The target is a bacterial DUF433 domain-containing protein: MTTTIDIGTLIVKTPDTCGGRPRIANRRLSVQQIAVLYTREKLSPEEIKEEYDGLTLAEVHAALAYYYANTEQIETYLAQEKAEYDRAVAEYRKNQQL

The starting binder is a 123-residue nanobody: EVQLVESGGGLVKPGGSLRLSCAASGFSIDFLTLAWFRQAPGKEREFVSAIDIYGRAQYADSVKGRFTISRDNAKNSLYLQMNSLRAEDTAVYYCAAKWGNSDDVDESYFQVWGQGTLVTVSS

Predicted complex (target, then binder):
Amino acid sequence: MTTTIDIGTLIVKTPDTCGGRPRIANRRLSVQQIAVLYTREKLSPEEIKEEYDGLTLAEVHAALAYYYANTEQIETYLAQEKAEYDRAVAEYRKNQQL
Amino acid sequence: EVQLVESGGGLVKPGGSLRLSCAASGFSIDFLTLAWFRQAPGKEREFVSAIDIYGRAQYADSVKGRFTISRDNAKNSLYLQMNSLRAEDTAVYYCAAKWGNSDDVDESYFQVWGQGTLVTVSS
């Protein structure tokens, strides 16, 4: 029996959580959310850890490692979220003109 | 259909509590800053509270300590718990959304608005 944490288990994808996007295992915190905190909001890994009760530095660093290993994919997800929202805003504005 | 729909308004006595809900349809709230604004009769709409995409809250000074904003991304919803209500809290309450994370709560930056729910605080 291993007592060592397999760091590969810290990040998971499941269809029913976060839209199937990469996330911390056992919580609804996505890699892309952690990436925005680190790269755009400029929070340190310790500051990120402190924003979420029970989050570990290992989980934060696993998410950041995942992001940097898969930067194009994660940035594509962020761009898709923006594009979908922009389409929704355009639809909302059309409905306000009726 | 793309919309925000508020509910939970009503008549309440001073010192009472209400919980407002705002459900989003047709888009995800995951990467949106969300806010509550209110408008009393004859007054300009004013900021009440905002919550960013990471759950950090801002409050107008007049509601600090009495109101609590929260979000539930799994339910695509925003909430406002209002405690220790006062007559001056009487207003139509609107939820609103904008893209991204910003501490600027000027109403002109909010892109999608609900139609409002009336809260009346009266003896």

The site is mostly helical. One stretch of the target, from Leu78 to Tyr92, offers aromatic and aliphatic surface among charged side chains, while a neighbouring patch includes Gln32, Gln33, Leu37 and the acidic Glu51. Each chain is numbered sequentially, without an antibody numbering scheme. No binding was measured; every structure and outcome here is a computational prediction.

How would you characterise the effect of F31I with L32R? In the binder's CDR1, Phe31 rests against the target's Gln32, Gln33, Leu78 and Glu81, and Leu32 against Tyr85. The effect is very unfavourable: predicted binding suffers greatly, and no reliable pose emerges. Losing a ring and putting a charge beside Tyr85 could each be responsible. The starting sequence remains the working design.

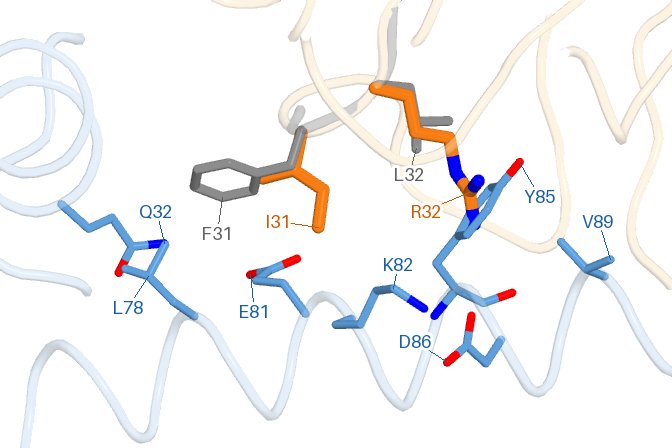
F31I and L32R laid onto the earlier pose, with old side chains gray, new ones orange, and target residues including Gln32, Leu78, Glu81 and Tyr85 blue. In every panel, a dashed line is a polar contact in that particular model; only those that persist from model to model count as bonds in the text.

Does F27I with W99M improve binding, or is it a liability? Phe27 in CDR1 touches the target's Tyr85 and Ala88, while Trp99 in CDR3 lies along Glu81, Lys82 and Tyr85. The pair is a predicted liability and is dropped. The binder cannot be placed with confidence, perhaps because two rings around Tyr85 disappear at once.

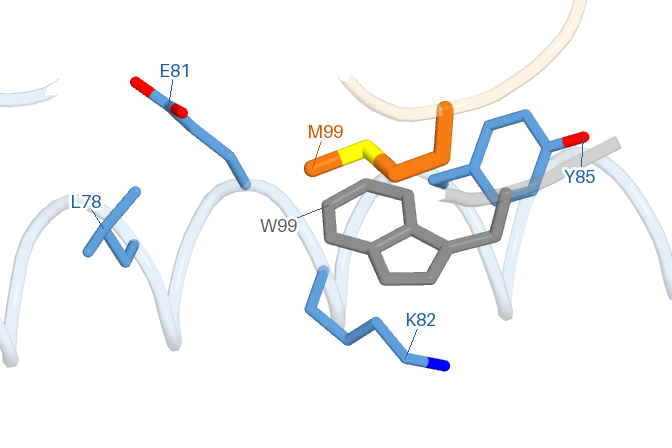
W99M beside the target's Leu78, Glu81, Lys82 and Tyr85.

True or false: F27M alone, replacing the ring on the target's Tyr85 and Ala88, would outperform the working design? False, the two are predicted to tie, so Phe27 stays. Methionine reaches both residues, suggesting that a flexible hydrophobic chain suffices. This casts suspicion on W99M in the previous design, although branched isoleucine may fit differently from methionine.

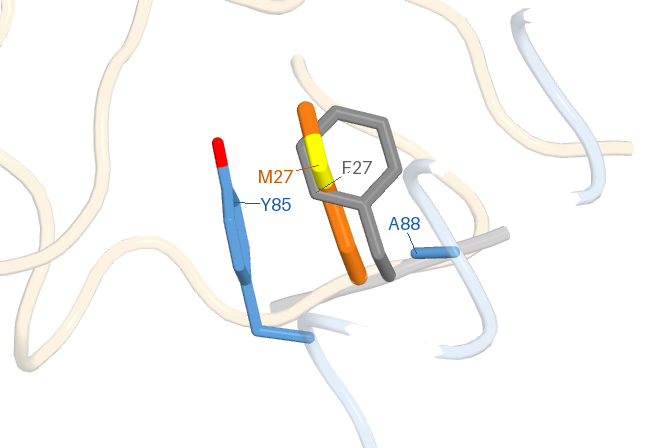
F27M beside the target's Tyr85 and Ala88.

Could you check whether A97S gives the target a stronger partner? Ala97 in CDR3 only grazes the target's Tyr85. Yes, the predicted partner is stronger, and A97S enters the working design. Serine hydrogen-bonds to Tyr85 through both side chain and backbone, and the binder's Val112 settles against Tyr85 and Val89. These gains appear to outweigh losses that include the bond from the binder's Gln111 to Tyr85.

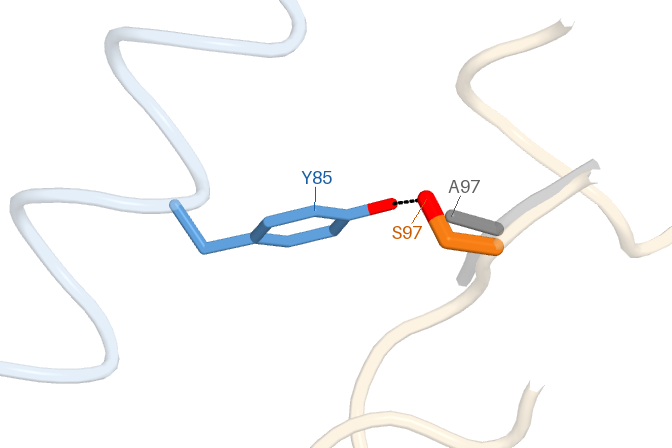
A97S beside the target's Tyr85.

In the model, does N101Y tighten or loosen the complex? Asn101 in CDR3 touches and hydrogen-bonds to the target's Glu41. The mutation loosens the modelled complex and is set aside. Tyrosine still meets Glu41 but lacks the bond, so in this setting its bulk seems to earn nothing in return.

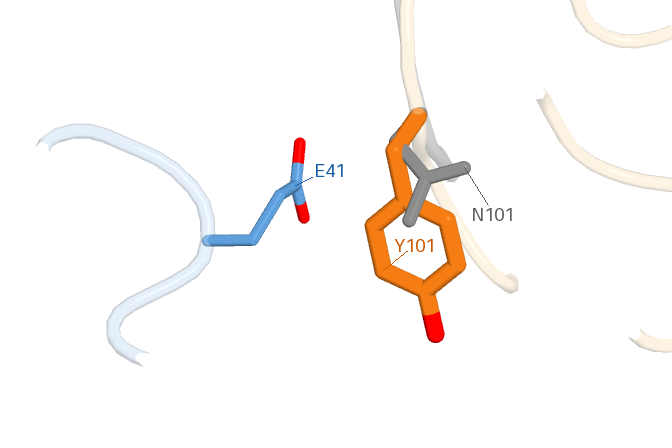
N101Y beside the target's Glu41.

What is the effect of Y54P on binding? Tyr54 in CDR2 contacts the target's Leu37, Leu43 and Glu51. It is favourable: predicted binding improves, and Y54P joins the working design. Proline touches Leu37, Glu51 and Tyr52, and its compact ring may fit this patch better or steady the loop. The gain comes even though the binder's Asn101 loses its hydrogen bond to Glu41.

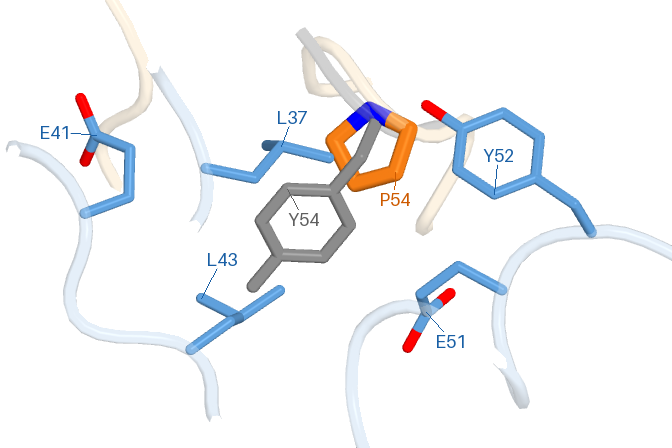
Y54P among the target's Leu37, Glu41, Leu43, Glu51 and Tyr52.

Is G26L with N101H an improvement or a liability? Gly26 in CDR1 brushes the target's Glu84 and Ala88, and the binder's Asn101 now simply leans on Glu41. Neither; the pair is predicted to be neutral and is not kept. Leucine finds no lasting contact, while histidine restores a hydrogen bond to Glu41 without evident net benefit.

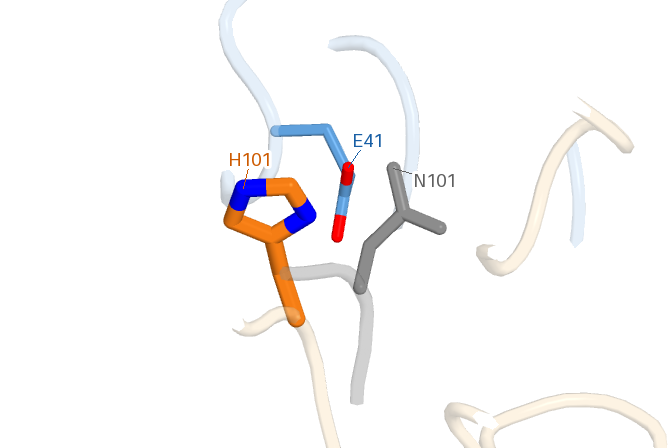
N101H beside the target's Glu41.

True or false: the Q111E design would outperform the working design? Gln111 in CDR3 sits against the target's Val89. False, the prediction is a tie, and Gln111 stays. Glutamate keeps that contact and adds a hydrogen bond to Tyr85, whose value may be offset by the cost of partly burying a charge.

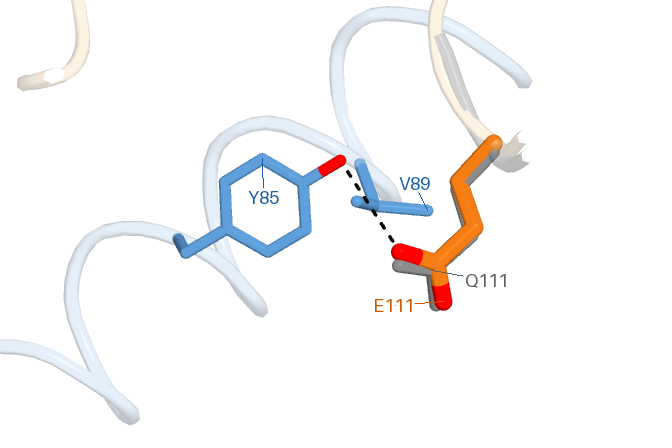
Q111E beside the target's Tyr85 and Val89.

Would S28R with R56W give the target a stronger partner? Ser28 in CDR1 skims the target's Glu81 and Glu84, and Arg56 in CDR2 lies against Glu51. No, the predicted partner is weaker, and neither mutation is kept. The new arginine approaches the target's own Arg28, while tryptophan scarcely reaches Glu51. Either charge repulsion or the loss of a positive residue near an acidic patch could be the cause.

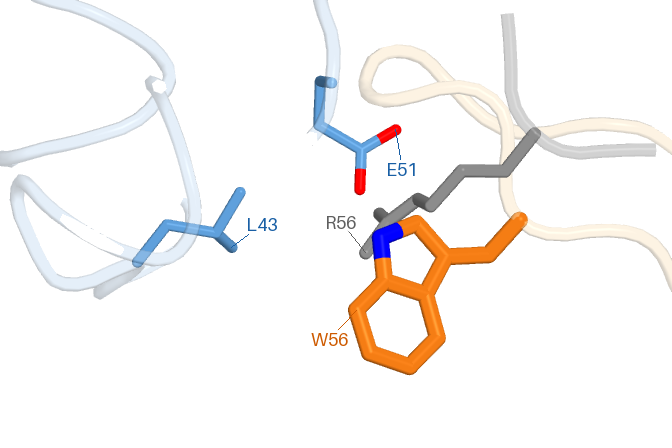
R56W beside the target's Leu43 and Glu51.

Does D30E tighten or loosen the modelled complex? Asp30 in CDR1 forms a salt bridge with the target's Arg28. Neither; predicted binding is about the same, and Asp30 stays. The longer side chain trades that bridge for hydrogen bonds to the target's Ser30 and Gln32 and nears the like-charged Glu81, while the binder's Ser28 gains a backbone bond to Glu84. The gains and losses plausibly cancel.

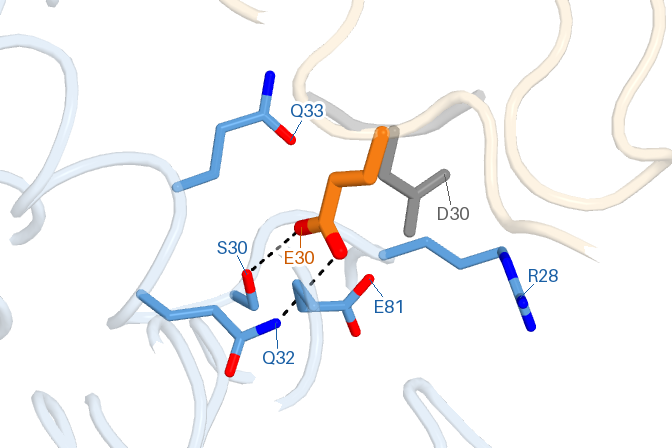
D30E among the target's Arg28, Ser30, Gln32, Gln33 and Glu81.

How does Q111V affect binding, given that the binder's Gln111 rests on the target's Val89? Unfavourably: predicted binding suffers, and the mutation is dropped. Valine still touches Val89, but Tyr85 loses its hydrogen bonds to the binder's Ser97 and its contact with Val112. A branched side chain here may shift the neighbouring parts of CDR3.

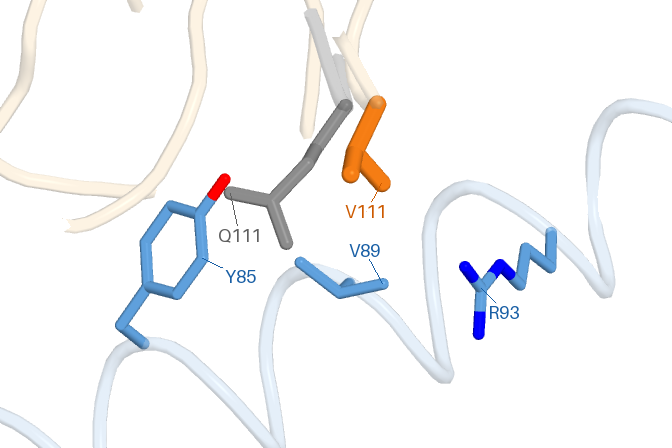
Q111V beside the target's Tyr85, Val89 and Arg93.

Does Q111Y, at the same contact with the target's Val89, improve binding, or is it a liability? It is a predicted liability, so Gln111 stays again. Tyrosine also touches Val89, and the contacts do not explain the decline. Taken together, the substitutions suggest that this position prefers a flexible polar side chain.

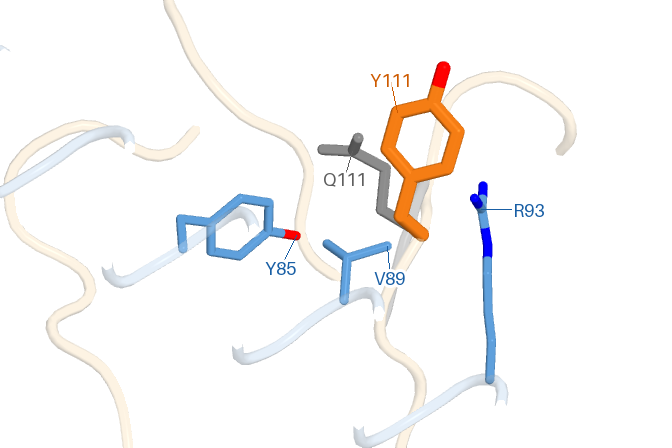
Q111Y beside the target's Tyr85, Val89 and Arg93.

True or false: V112F would beat the working design? Val112 in CDR3 nestles against the target's Tyr85, Val89 and Tyr92. False, they are expected to tie, and valine stays. Phenylalanine covers Ala88, Val89 and Tyr92, apparently moving the contact more than improving it. Elsewhere, the binder's Phe27 reaches Glu84 and its Asp30 loses the salt bridge.

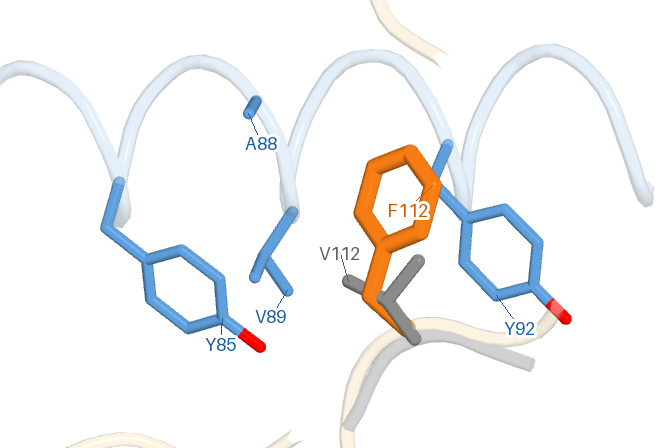
V112F among the target's Tyr85, Ala88, Val89 and Tyr92.

Could you check whether S28P makes a stronger partner? The binder's Ser28 has only glancing contact with the target's Glu81 and Glu84. No, the predicted partner is far weaker and is discarded. Proline rests on Glu84 and the binder's Gln111 gains a bond to Tyr85, so the contacts offer no explanation. Proline's restricted backbone may suit this part of CDR1 poorly.

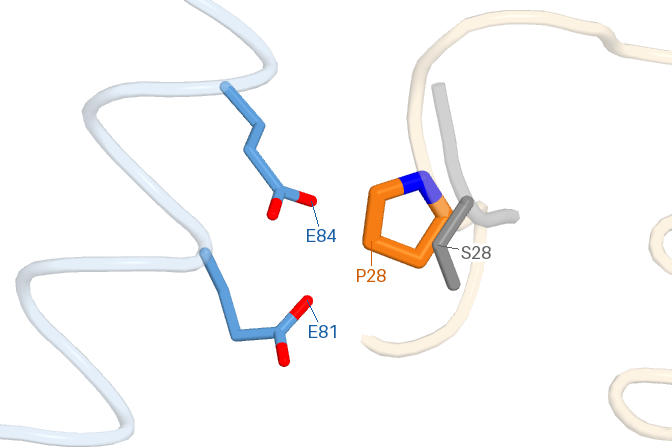
S28P beside the target's Glu81 and Glu84.

Does S28R alone, replacing that light touch on the target's Glu81 and Glu84, tighten or loosen the complex? Neither; modelled binding is essentially unchanged, and Ser28 stays. Arginine again sits near the target's Arg28, while the binder's Asn101 regains its bond to Glu41. Because S28R is tolerated alone, R56W is the likelier culprit in their earlier pairing.

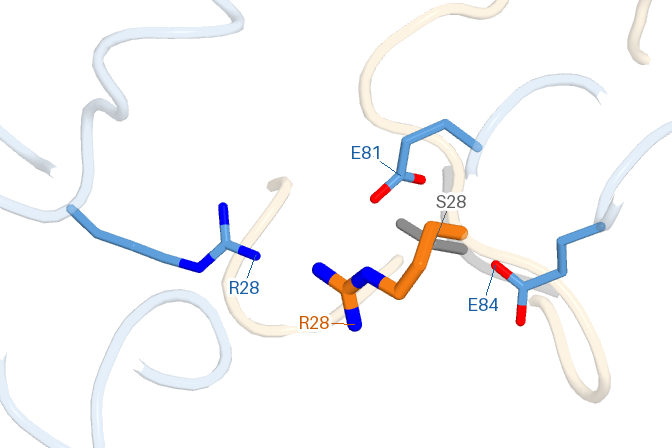
S28R beside the target's Arg28, Glu81 and Glu84.

How would you characterise the effect of F31N? The binder's Phe31 now spans the target's Gln32, Gln33, Val36, Leu78 and Glu81. It is very unfavourable: predicted binding falls sharply, and Phe31 stays. Asparagine offers only a hydrogen bond to Glu81, and the binder's Asp30 loses its salt bridge. A small polar group probably cannot replace a ring that fills the space between helices.

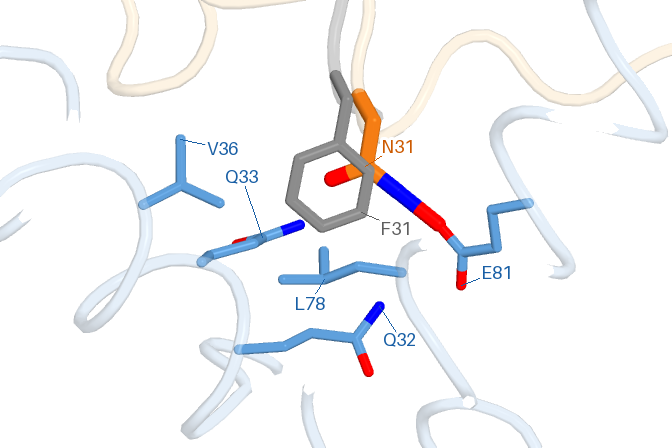
F31N among the target's Gln32, Gln33, Val36, Leu78 and Glu81.

Does G55K with N101Y improve binding, or is it a liability? Gly55 in CDR2 has no lasting target contact, and Asn101 in CDR3 leans on the target's Glu41. The pair improves predicted binding, and both mutations enter the working design. Lys55 forms a salt bridge with the target's Asp53, hydrogen-bonds to the backbone of Glu50, and lies against Glu51, bonding to it through its own backbone. Tyr101 hydrogen-bonds to the target's Gln33 and covers Val36, Leu37 and Glu41, while the binder's Arg56 gains a salt bridge to Glu41. N101Y was unfavourable before, so Pro54, Lys55 or both may help the ring settle differently, but neither new mutation can be credited alone.

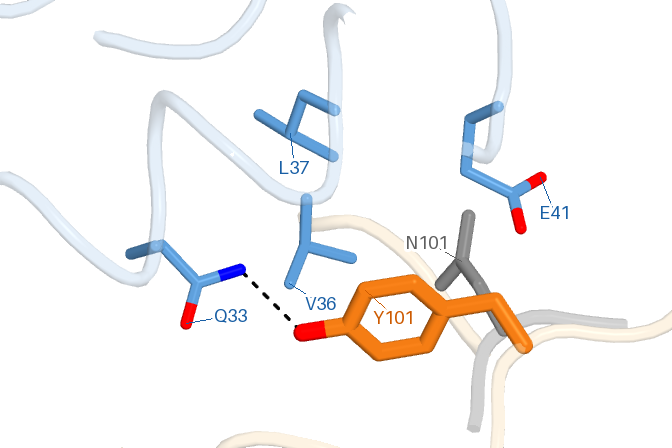
N101Y among the target's Gln33, Val36, Leu37 and Glu41.

True or false: F31Y with P54F would outperform the working design? The binder's Phe31 contacts the target's Gln32, Gln33, Val36, Leu78 and Glu81, and its Pro54 meets Glu51 and Tyr52. False, the design is predicted to underperform by a wide margin and is dropped. Tyr31 hydrogen-bonds to Gln32 and keeps Glu81 but leaves the other three. Phe54 touches only Leu37, and the binder's Lys55 loses its bonds to Glu50 and Glu51. Both positions may be too snug for larger side chains, though their effects cannot be separated.

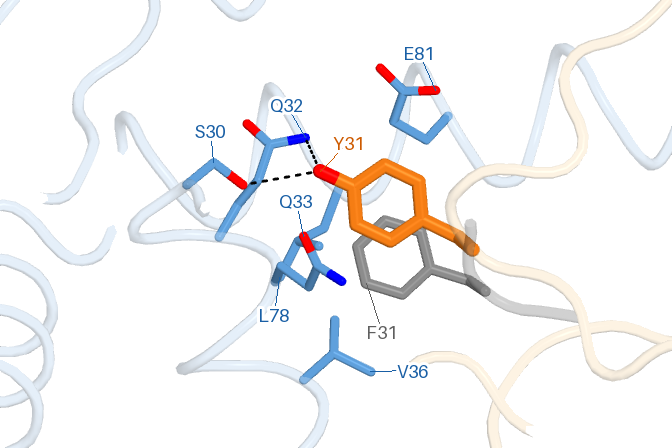
F31Y among the target's Ser30, Gln32, Gln33, Val36, Leu78 and Glu81.

The best design overall carries A97S, Y54P, G55K and N101Y. Its interface is modelled with confidence, and it is predicted to bind far better than the starting design: EVQLVESGGGLVKPGGSLRLSCAASGFSIDFLTLAWFRQAPGKEREFVSAIDIPKRAQYADSVKGRFTISRDNAKNSLYLQMNSLRAEDTAVYYCASKWGYSDDVDESYFQVWGQGTLVTVSS

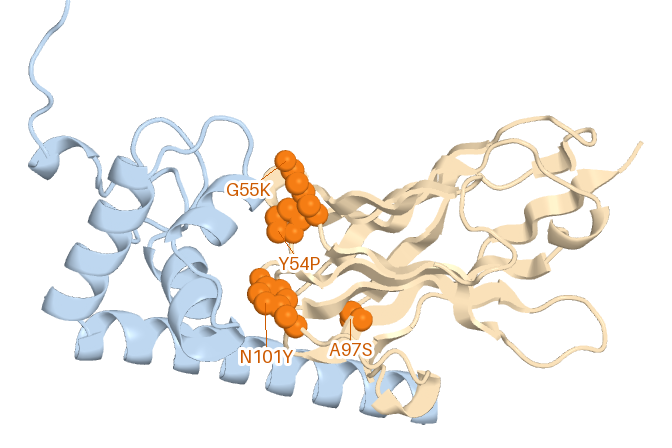
The whole final complex, with the target pale blue, the binder pale orange, and side chains that differ from the start as orange spheres.

What does this target want from a binder? The predictions favour hydrophobic cover for the helix bearing the target's Tyr85, supplied by the binder's Val2, Phe27, Leu32, Trp99 and Val112, with a small hydrogen-bonding serine at 97 and a backbone bond from Trp113 to the target's Tyr92. Binder position 27 tolerates methionine and 112 phenylalanine, whereas every design that replaces Phe31, which spans the target's Val36 and Leu78, fares far worse.

Across the target's acidic patch of Glu41, Glu50, Glu51 and Asp53, the predictions favour a compact proline at binder position 54 and positive side chains at 55 and 56. In that company, Tyr101 can cover the target's Val36 and Leu37. They argue against proline at binder position 28, valine or tyrosine in place of a flexible polar residue at 111 and, less certainly, giving up Trp99 or Arg56. Above all, they favour hydrogen bonds that add to hydrophobic packing over those gained at its expense.